# Fitting a minibinder to a FAS1-like dehydratase domain

A protein surface that mixes an accessible β-strand with hydrophobic patches and charged loops poses several chemical problems at once. A binder has to pair with the backbone, cover the nonpolar side chains and leave no polar group buried without a partner. A 64-residue minibinder faced such a site on a FAS1-like dehydratase domain-containing protein from Bacillaceae. All the structures, gains, losses and neutral effects described here were computed rather than measured.

Target sequence: MIDKKWIGAKTDWIPITVTSKQIEQFCQTIDEKNPLYLDKHAAKKAGYEDILLPPTYPILFWQRLKIPWLIGDFTMIQSEQSFSYKQTLIANKRYHCQIDLKKLRTRGKQQFIVHRLSIVDKDKLAATSDTTMVLRYTEE

Starting binder sequence: MEKSFKFKIDPNDPELQKAFKKLVKKLGLDPDKVSPYDFGPEYFFLALKVLTYYPMKKNGKIIF

The predicted pose of the binder on its target:
């Protein structure tokens, strides 16, 4: 189980750059055809420097982070996601991201957890995403 | 300029079930042996990927 001492803990900041090819592969997987994610000319016509990350793409940044408190034998249920954008995220731009443990509540063999993914453009917050999840531990 | 959206995960939503099965098959896994609602840590990132699909389809147009 995650120890309550981890409440407020944060991962390291890591650099993140998403290529146009990665966005294209993502869109193929989810059958997304919006030209703002696939056509640089369409994105530039709309006023962006490059194609956009799809609005839910930042969830995949979890795979690149080391999260020292998220360990053990558990099953996981995700119950809620939220996103807040101060700027639109674009391909081929260098961001940094971090996850922090916002809330942790233990009830029996279950833990209710809120994590926040933060994405910055240099020193400016670009976006956040909160993930609400329940961890279930099988024994002891 | 500033945009926010939120969604809840309904385990009984047929669109979520369809999205999960499609993704699991693309990864070469058996959809009858994995669940978006009850996985061990080896499927954690698969569950996160399903969540990228669901709000793009279910909650209508999410636009910047």

In the starting model, the binder's first strand and the loop after it paired with target S79 to Y85. Its second helix lay across target F26, T56, I59, L60 and W62. Each step mutated the running best and was compared with it. Residues belong to the binder unless marked as the target's.

## The paired strand and its neighbors

Step 1 combined K8H, F39L and A47L, which were predicted to be inconsequential for binding. L47 gained packing against target M76, but H8 only grazed target E80, where the lysine had rested, and L39 lacked the backbone hydrogen bond that F39 had made to target M76. Gains and losses may have cancelled, and the starting design stayed in place.

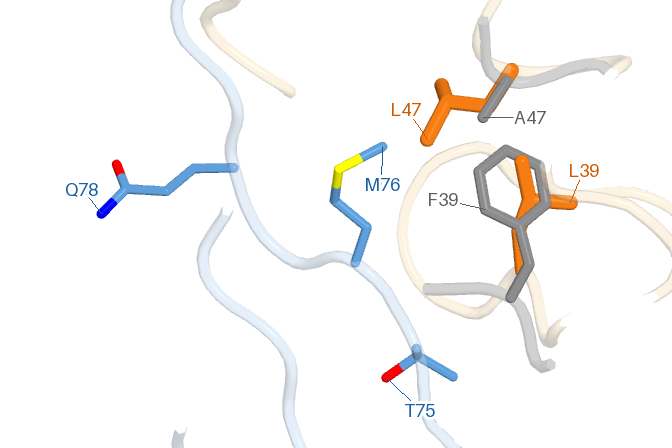
F39L and A47L near target T75, M76 and Q78, with old side chains in gray, new ones in orange and target residues in blue. The close-ups each come from a single predicted structure, whose polar contacts are dashed; the text goes by what most predictions agree on, which may be fewer bonds.

Step 2 scored F5Y, P55T and G60R against the target, with a predicted gain in affinity. Y5 kept the phenylalanine's packing on target P55, F83 and Y85, and T55 rested on target T56 as the proline had. Whereas G60 had made no stable contact, R60 formed a salt bridge with target E32 and hydrogen bonds to the backbone of target I30 and D31. Arginine suits such an acidic loop, although replacing proline and glycine may also have steadied the helix. All three mutations were carried forward.

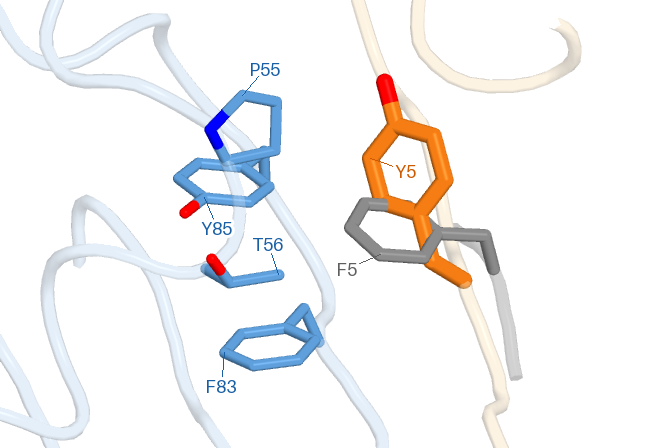
F5Y beside target P55, T56, F83 and Y85.

Given E2T, Y5I and I63A in step 3, the model expected diminished binding. T2 gave up the salt bridge to target K86, and A63 no longer reached target P55. I5 preserved the backbone pairing but lost the ring's packing on target P55, F83 and Y85. Any of these losses could have mattered.

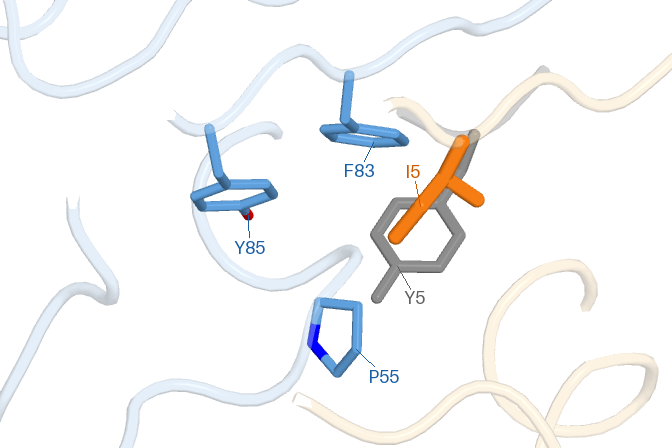
Y5I beside target P55, F83 and Y85.

## The helix rim and the preceding loop

When step 4 introduced D38E, L51V and Y53Q into the running best, predicted binding improved. V51 settled against target Q78, whereas the leucine had only skimmed nearby residues. Q53 kept the tyrosine's contacts with target F26, T29 and I30 but not target L60, and E38 brushed target T75. Smaller side chains may have let the helix sit more comfortably, though no single mutation could be credited. This variant became the running best.

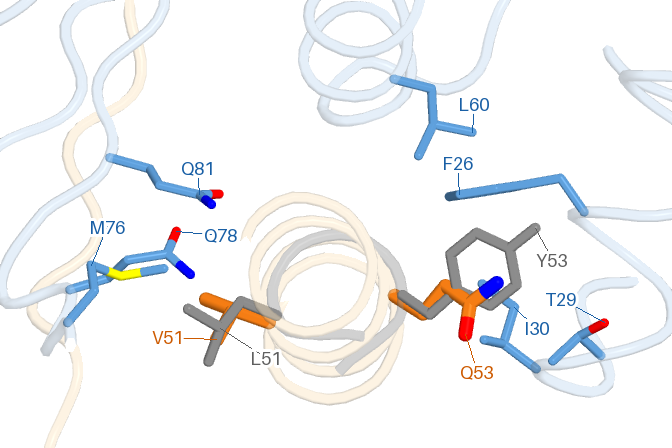
Y53Q and L51V among target F26, T29, I30, L60 and Q78.

Introduced alone in step 5, F39L improved predicted binding and was kept. Both side chains lay at the fringe of target F74 and T75, so the contacts did not explain the gain. The same mutation had been part of the neutral step 1, which suggests that its effect depended on the surrounding sequence or had been masked there.

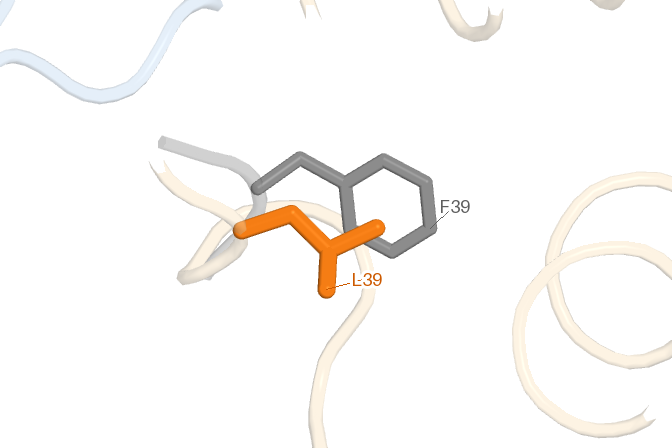
F39L, with no target residue close enough to be drawn.

## The helix face and the strand alongside

Step 6 placed P41K, T52A and N59F on the binder, and computed affinity decreased relative to the running best. T52 had hydrogen-bonded to the side chain and backbone of target T56 while packing on target I59 and L60. Alanine retained some packing and a bond through its own backbone, but had no hydroxyl to offer. That loss plausibly outweighed new contacts from K41 to target G72 and F74, and from F59 to target P55.

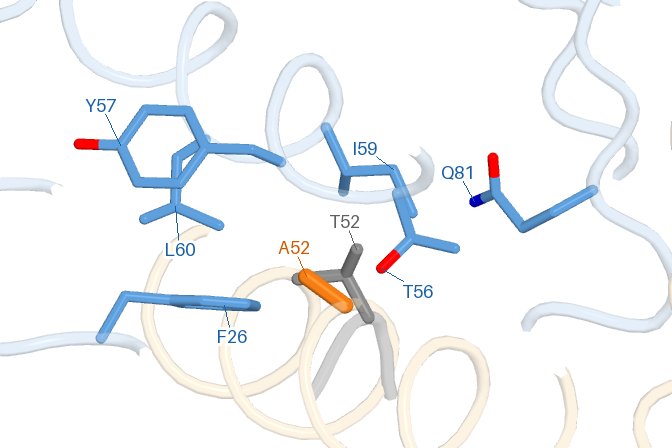
T52A near target F26, T56, I59 and L60.

For binding to the target, the single mutation M56F in step 7 was predicted to be harmful. The ring kept methionine's contacts with target F26, I30, Y37, P54, P55 and T56, and even added target E32. However, T52 lost hydrogen bonds to target T56, and A47 lost its backbone bond to target Q78. The rigid ring probably shifted the helix where flexible methionine had adapted to the pocket.

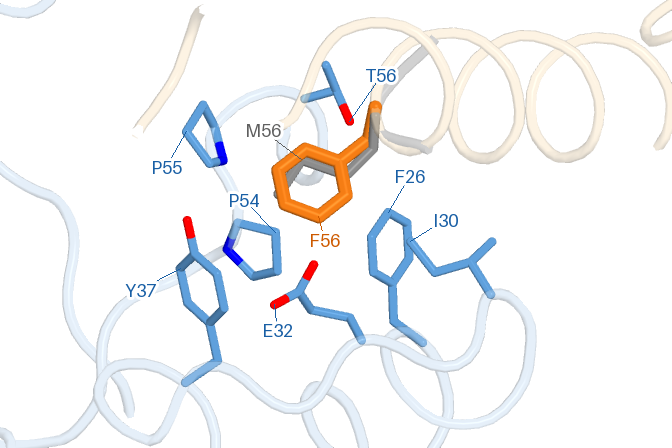
M56F among target F26, I30, E32, Y37, P54, P55 and T56.

Step 8 tested Y5V, K49Y and V51Q, with a large predicted loss in affinity. V5 still met target F83 but no longer covered target P55 or Y85. Y49 added target F26 and I30 to the lysine's contact with target L60, while Q51 stayed on target Q78. As in step 3, removing the ring at position 5 accompanied a decline, though again with other mutations present.

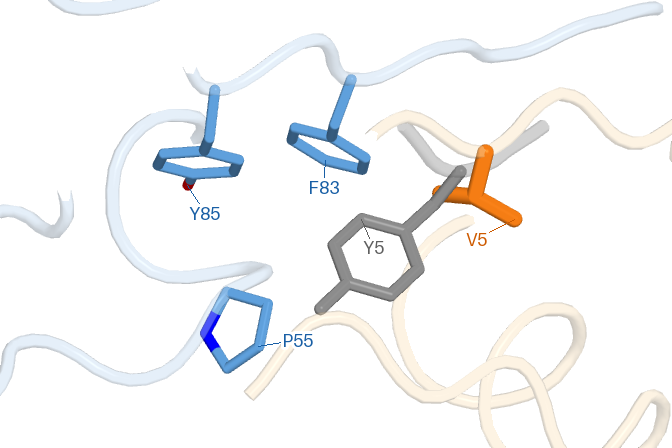
Y5V beside target P55, F83 and Y85.

Given F44M, F45D and N59F in step 9, the model expected essentially unaltered binding. F44 had nestled among target W62, L70, F74, M76 and M133, of which methionine retained target L70 and M76. D45 kept target Q63 but lost target W62. Compensation may have come from F59, newly resting on target P55, or from a backbone bond between L39 and target M76. The running best was unchanged.

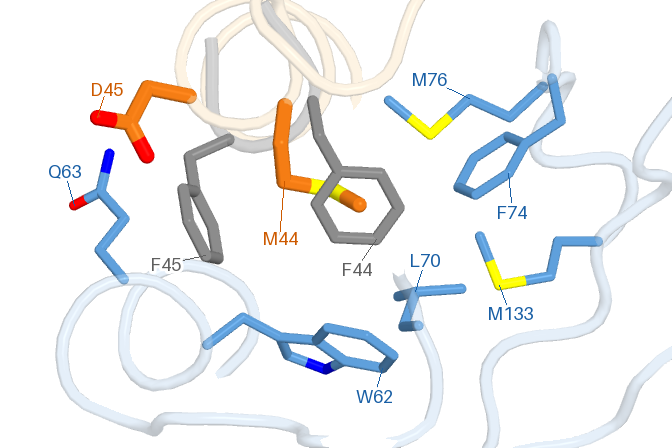
F44M and F45D near target W62, Q63, L70, F74, M76 and M133.

When step 10 introduced F44M and F45D together with M56F, predicted binding was greatly weakened. Positions 44 and 45 again let go of target W62, and F56 again coincided with loss of the bond from A47 to target Q78. This variant differed from step 9 only at positions 56 and 59, so the unfavorable F56, the absence of F59, or both accounted for the gap.

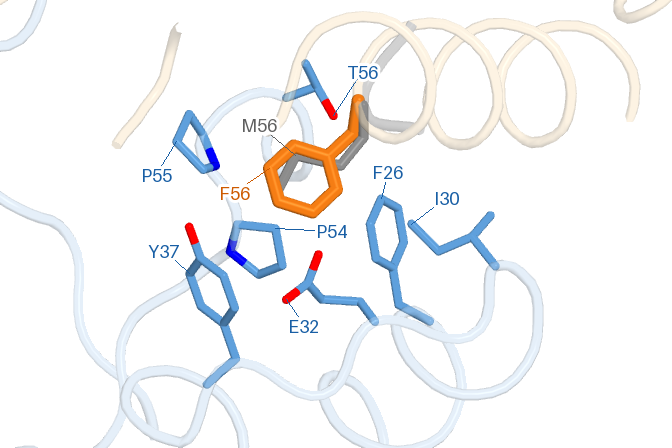
M56F in the pocket lined by target F26, I30, Y37, P54, P55 and T56.

## Charged positions and nearby packing

In step 11, K6R, L39T and V51I sharply impaired predicted binding. R6 added a salt bridge to the lysine's existing contact with target E80, T39 packed on target D73 and F74, and I51 remained on target Q78. These local contacts did not explain the drop, although P41 lost target D73 and A47 lost its bond to target Q78. An extra salt bridge was no guarantee of a better design.

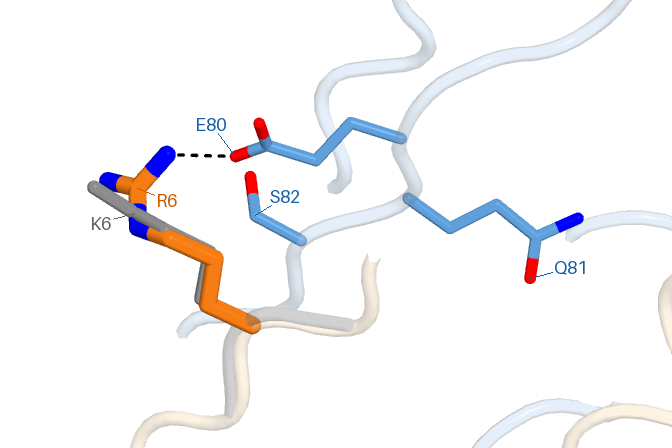
K6R beside target E80, Q81 and S82.

With E2K, F7Y and I9L on the binder in step 12, computed affinity fell far below that of the running best. K2 replaced an attraction to target K86 with a like charge. Y7 gained packing on target T56 and Q81, while L9 lost isoleucine's contact with target Q81. The backbone pairing survived, so charge reversal and altered side-chain fit were both plausible causes.

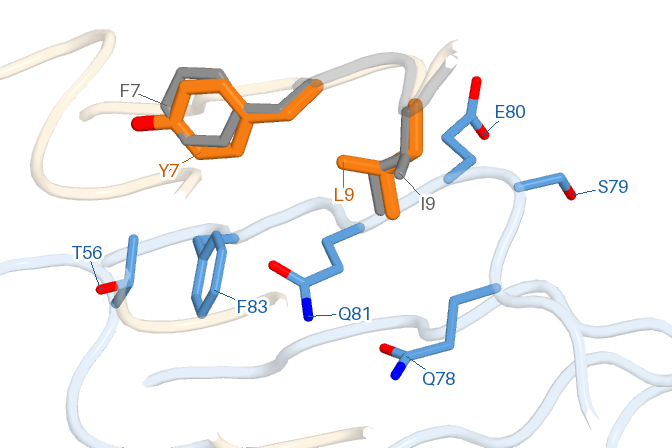
I9L and F7Y along target Q78 to Q81, with target T56 and F83 nearby.

For binding to the target, step 13's E2K, L39F and F45V were predicted to be very harmful. The salt bridge to target K86 disappeared again, V45 fell short of target W62, and F39 undid the favorable change of step 5. Neither a backbone bond from F39 to target M76 nor a new salt bridge from E38 to target R136 was enough to compensate.

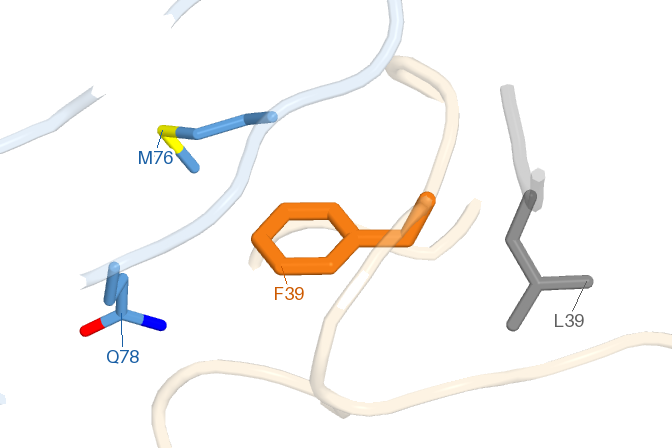
L39F near target M76 and Q78.

## Hydrophobic patches and close-fitting positions

Step 14 scored F44Q, T55S and F64E against the target, with a large predicted loss in affinity. Q44 hydrogen-bonded to the backbone of target F74 and packed on that residue, but abandoned the rest of the hydrophobic patch. A polar amide probably suited this site less than phenylalanine or methionine. S55 also lost its contact with target T56, while position 64 had scarcely been engaged beforehand.

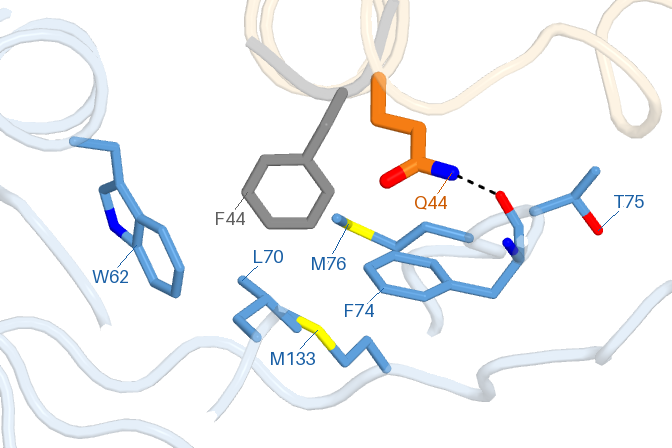
F44Q among target W62, L70, F74, M76 and M133.

Given K3Y, I9K and L48W in step 15, the model expected greatly diminished binding and could not place the binder reliably. Previously, K3 had paired with target Y85, I9 had lain along target Q78 to Q81, and L48 had fitted among target I59, W62, M76 and Q78. Tryptophan may have been too bulky, or lysine too polar for its position, but these remained guesses.

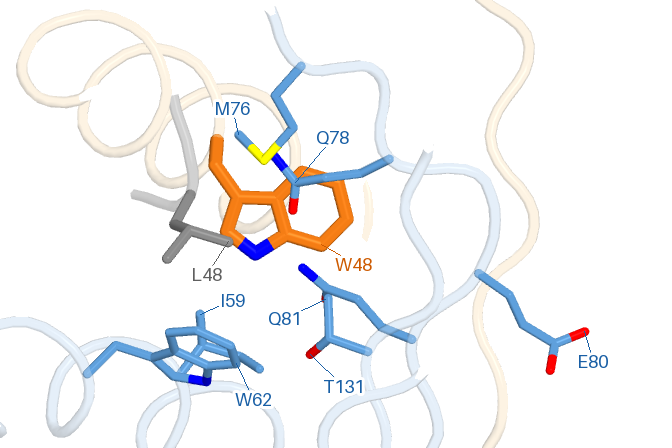
L48W, laid onto the earlier design's pose, among target I59, W62, M76 and Q78.

When step 16 introduced I9L, P11G and T52Q, predicted binding was severely weakened, and again no trustworthy complex emerged. P11 had rested on target I77, and glycine would loosen that loop beside the altered position 9. Glutamine was probably too long to reproduce threonine's close bonds with target T56. The individual effects could not be separated.

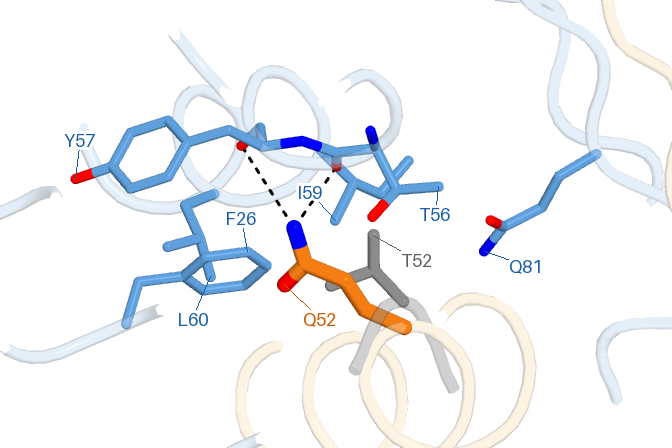
T52Q near target F26, T56, I59 and L60.

In step 17, Y5H, P41V and K57I strongly impaired predicted binding. H5 kept its backbone bond but lost the packing on target P55, F83 and Y85, suggesting that a small polar ring could not stand in for tyrosine. V41 retained target F74 without target D73, and I57 gained packing on target I30. T52 also lost hydrogen bonds to target T56.

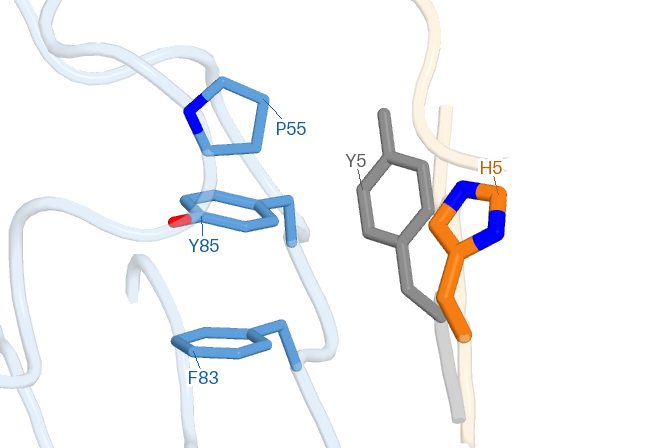
Y5H beside target P55, F83 and Y85.

With F45D alone on the binder in step 18, computed affinity decreased relative to the running best. D45 packed on target Q63 and bonded to it through the backbone, but lost phenylalanine's contact with target W62. Aspartate was probably a poor cover for that tryptophan, which implied that the other mutations in step 9 had offset a real cost in the model.

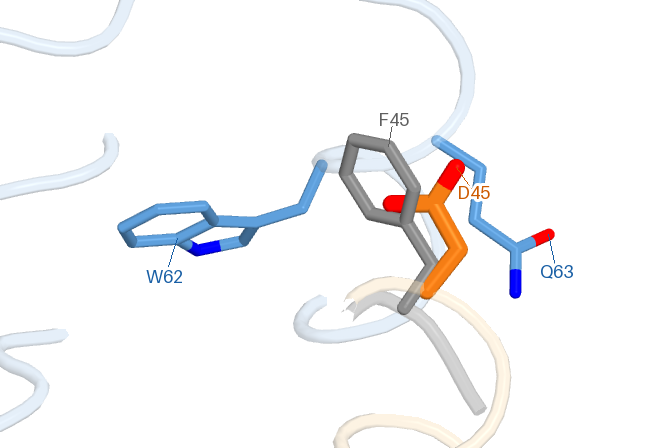
F45D beside target W62 and Q63.

## The assembled interface

The best design overall came from step 5 and carried F5Y, D38E, F39L, L51V, Y53Q, P55T and G60R. Its predicted binding was far better than the starting design's, and its interface was modelled with confidence.

Final binder sequence: MEKSYKFKIDPNDPELQKAFKKLVKKLGLDPDKVSPYELGPEYFFLALKVVTQYTMKKNRKIIF

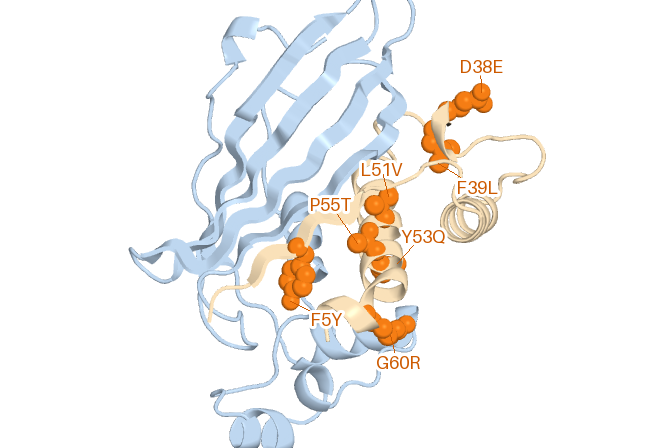
The final complex, with the target in pale blue, the binder in pale orange and side chains that differ from the start as orange spheres.

Along target S79 to Y85, the predictions favored backbone pairing through binder positions 3, 5, 7 and 9. They preferred a large aromatic at 5, covering target P55, F83 and Y85, along with isoleucine at 9 and an acid at 2 facing target K86. In the loop, leucine at 39 outperformed phenylalanine for reasons the contacts did not reveal.

On the helix, they favored hydrophobic side chains at 44 and 45 around target W62, leucine at 48, compact valine at 51, threonine at 52 to bond with target T56, and flexible methionine at 56. Arginine at 60 complemented target E32. The clearest mutations to avoid, each tested alone, were phenylalanine at 56 and aspartate at 45. Evidence from combinations also argued against lysine at 2, smaller residues at 5, a polar residue at 44, and enlarging 48 or 52.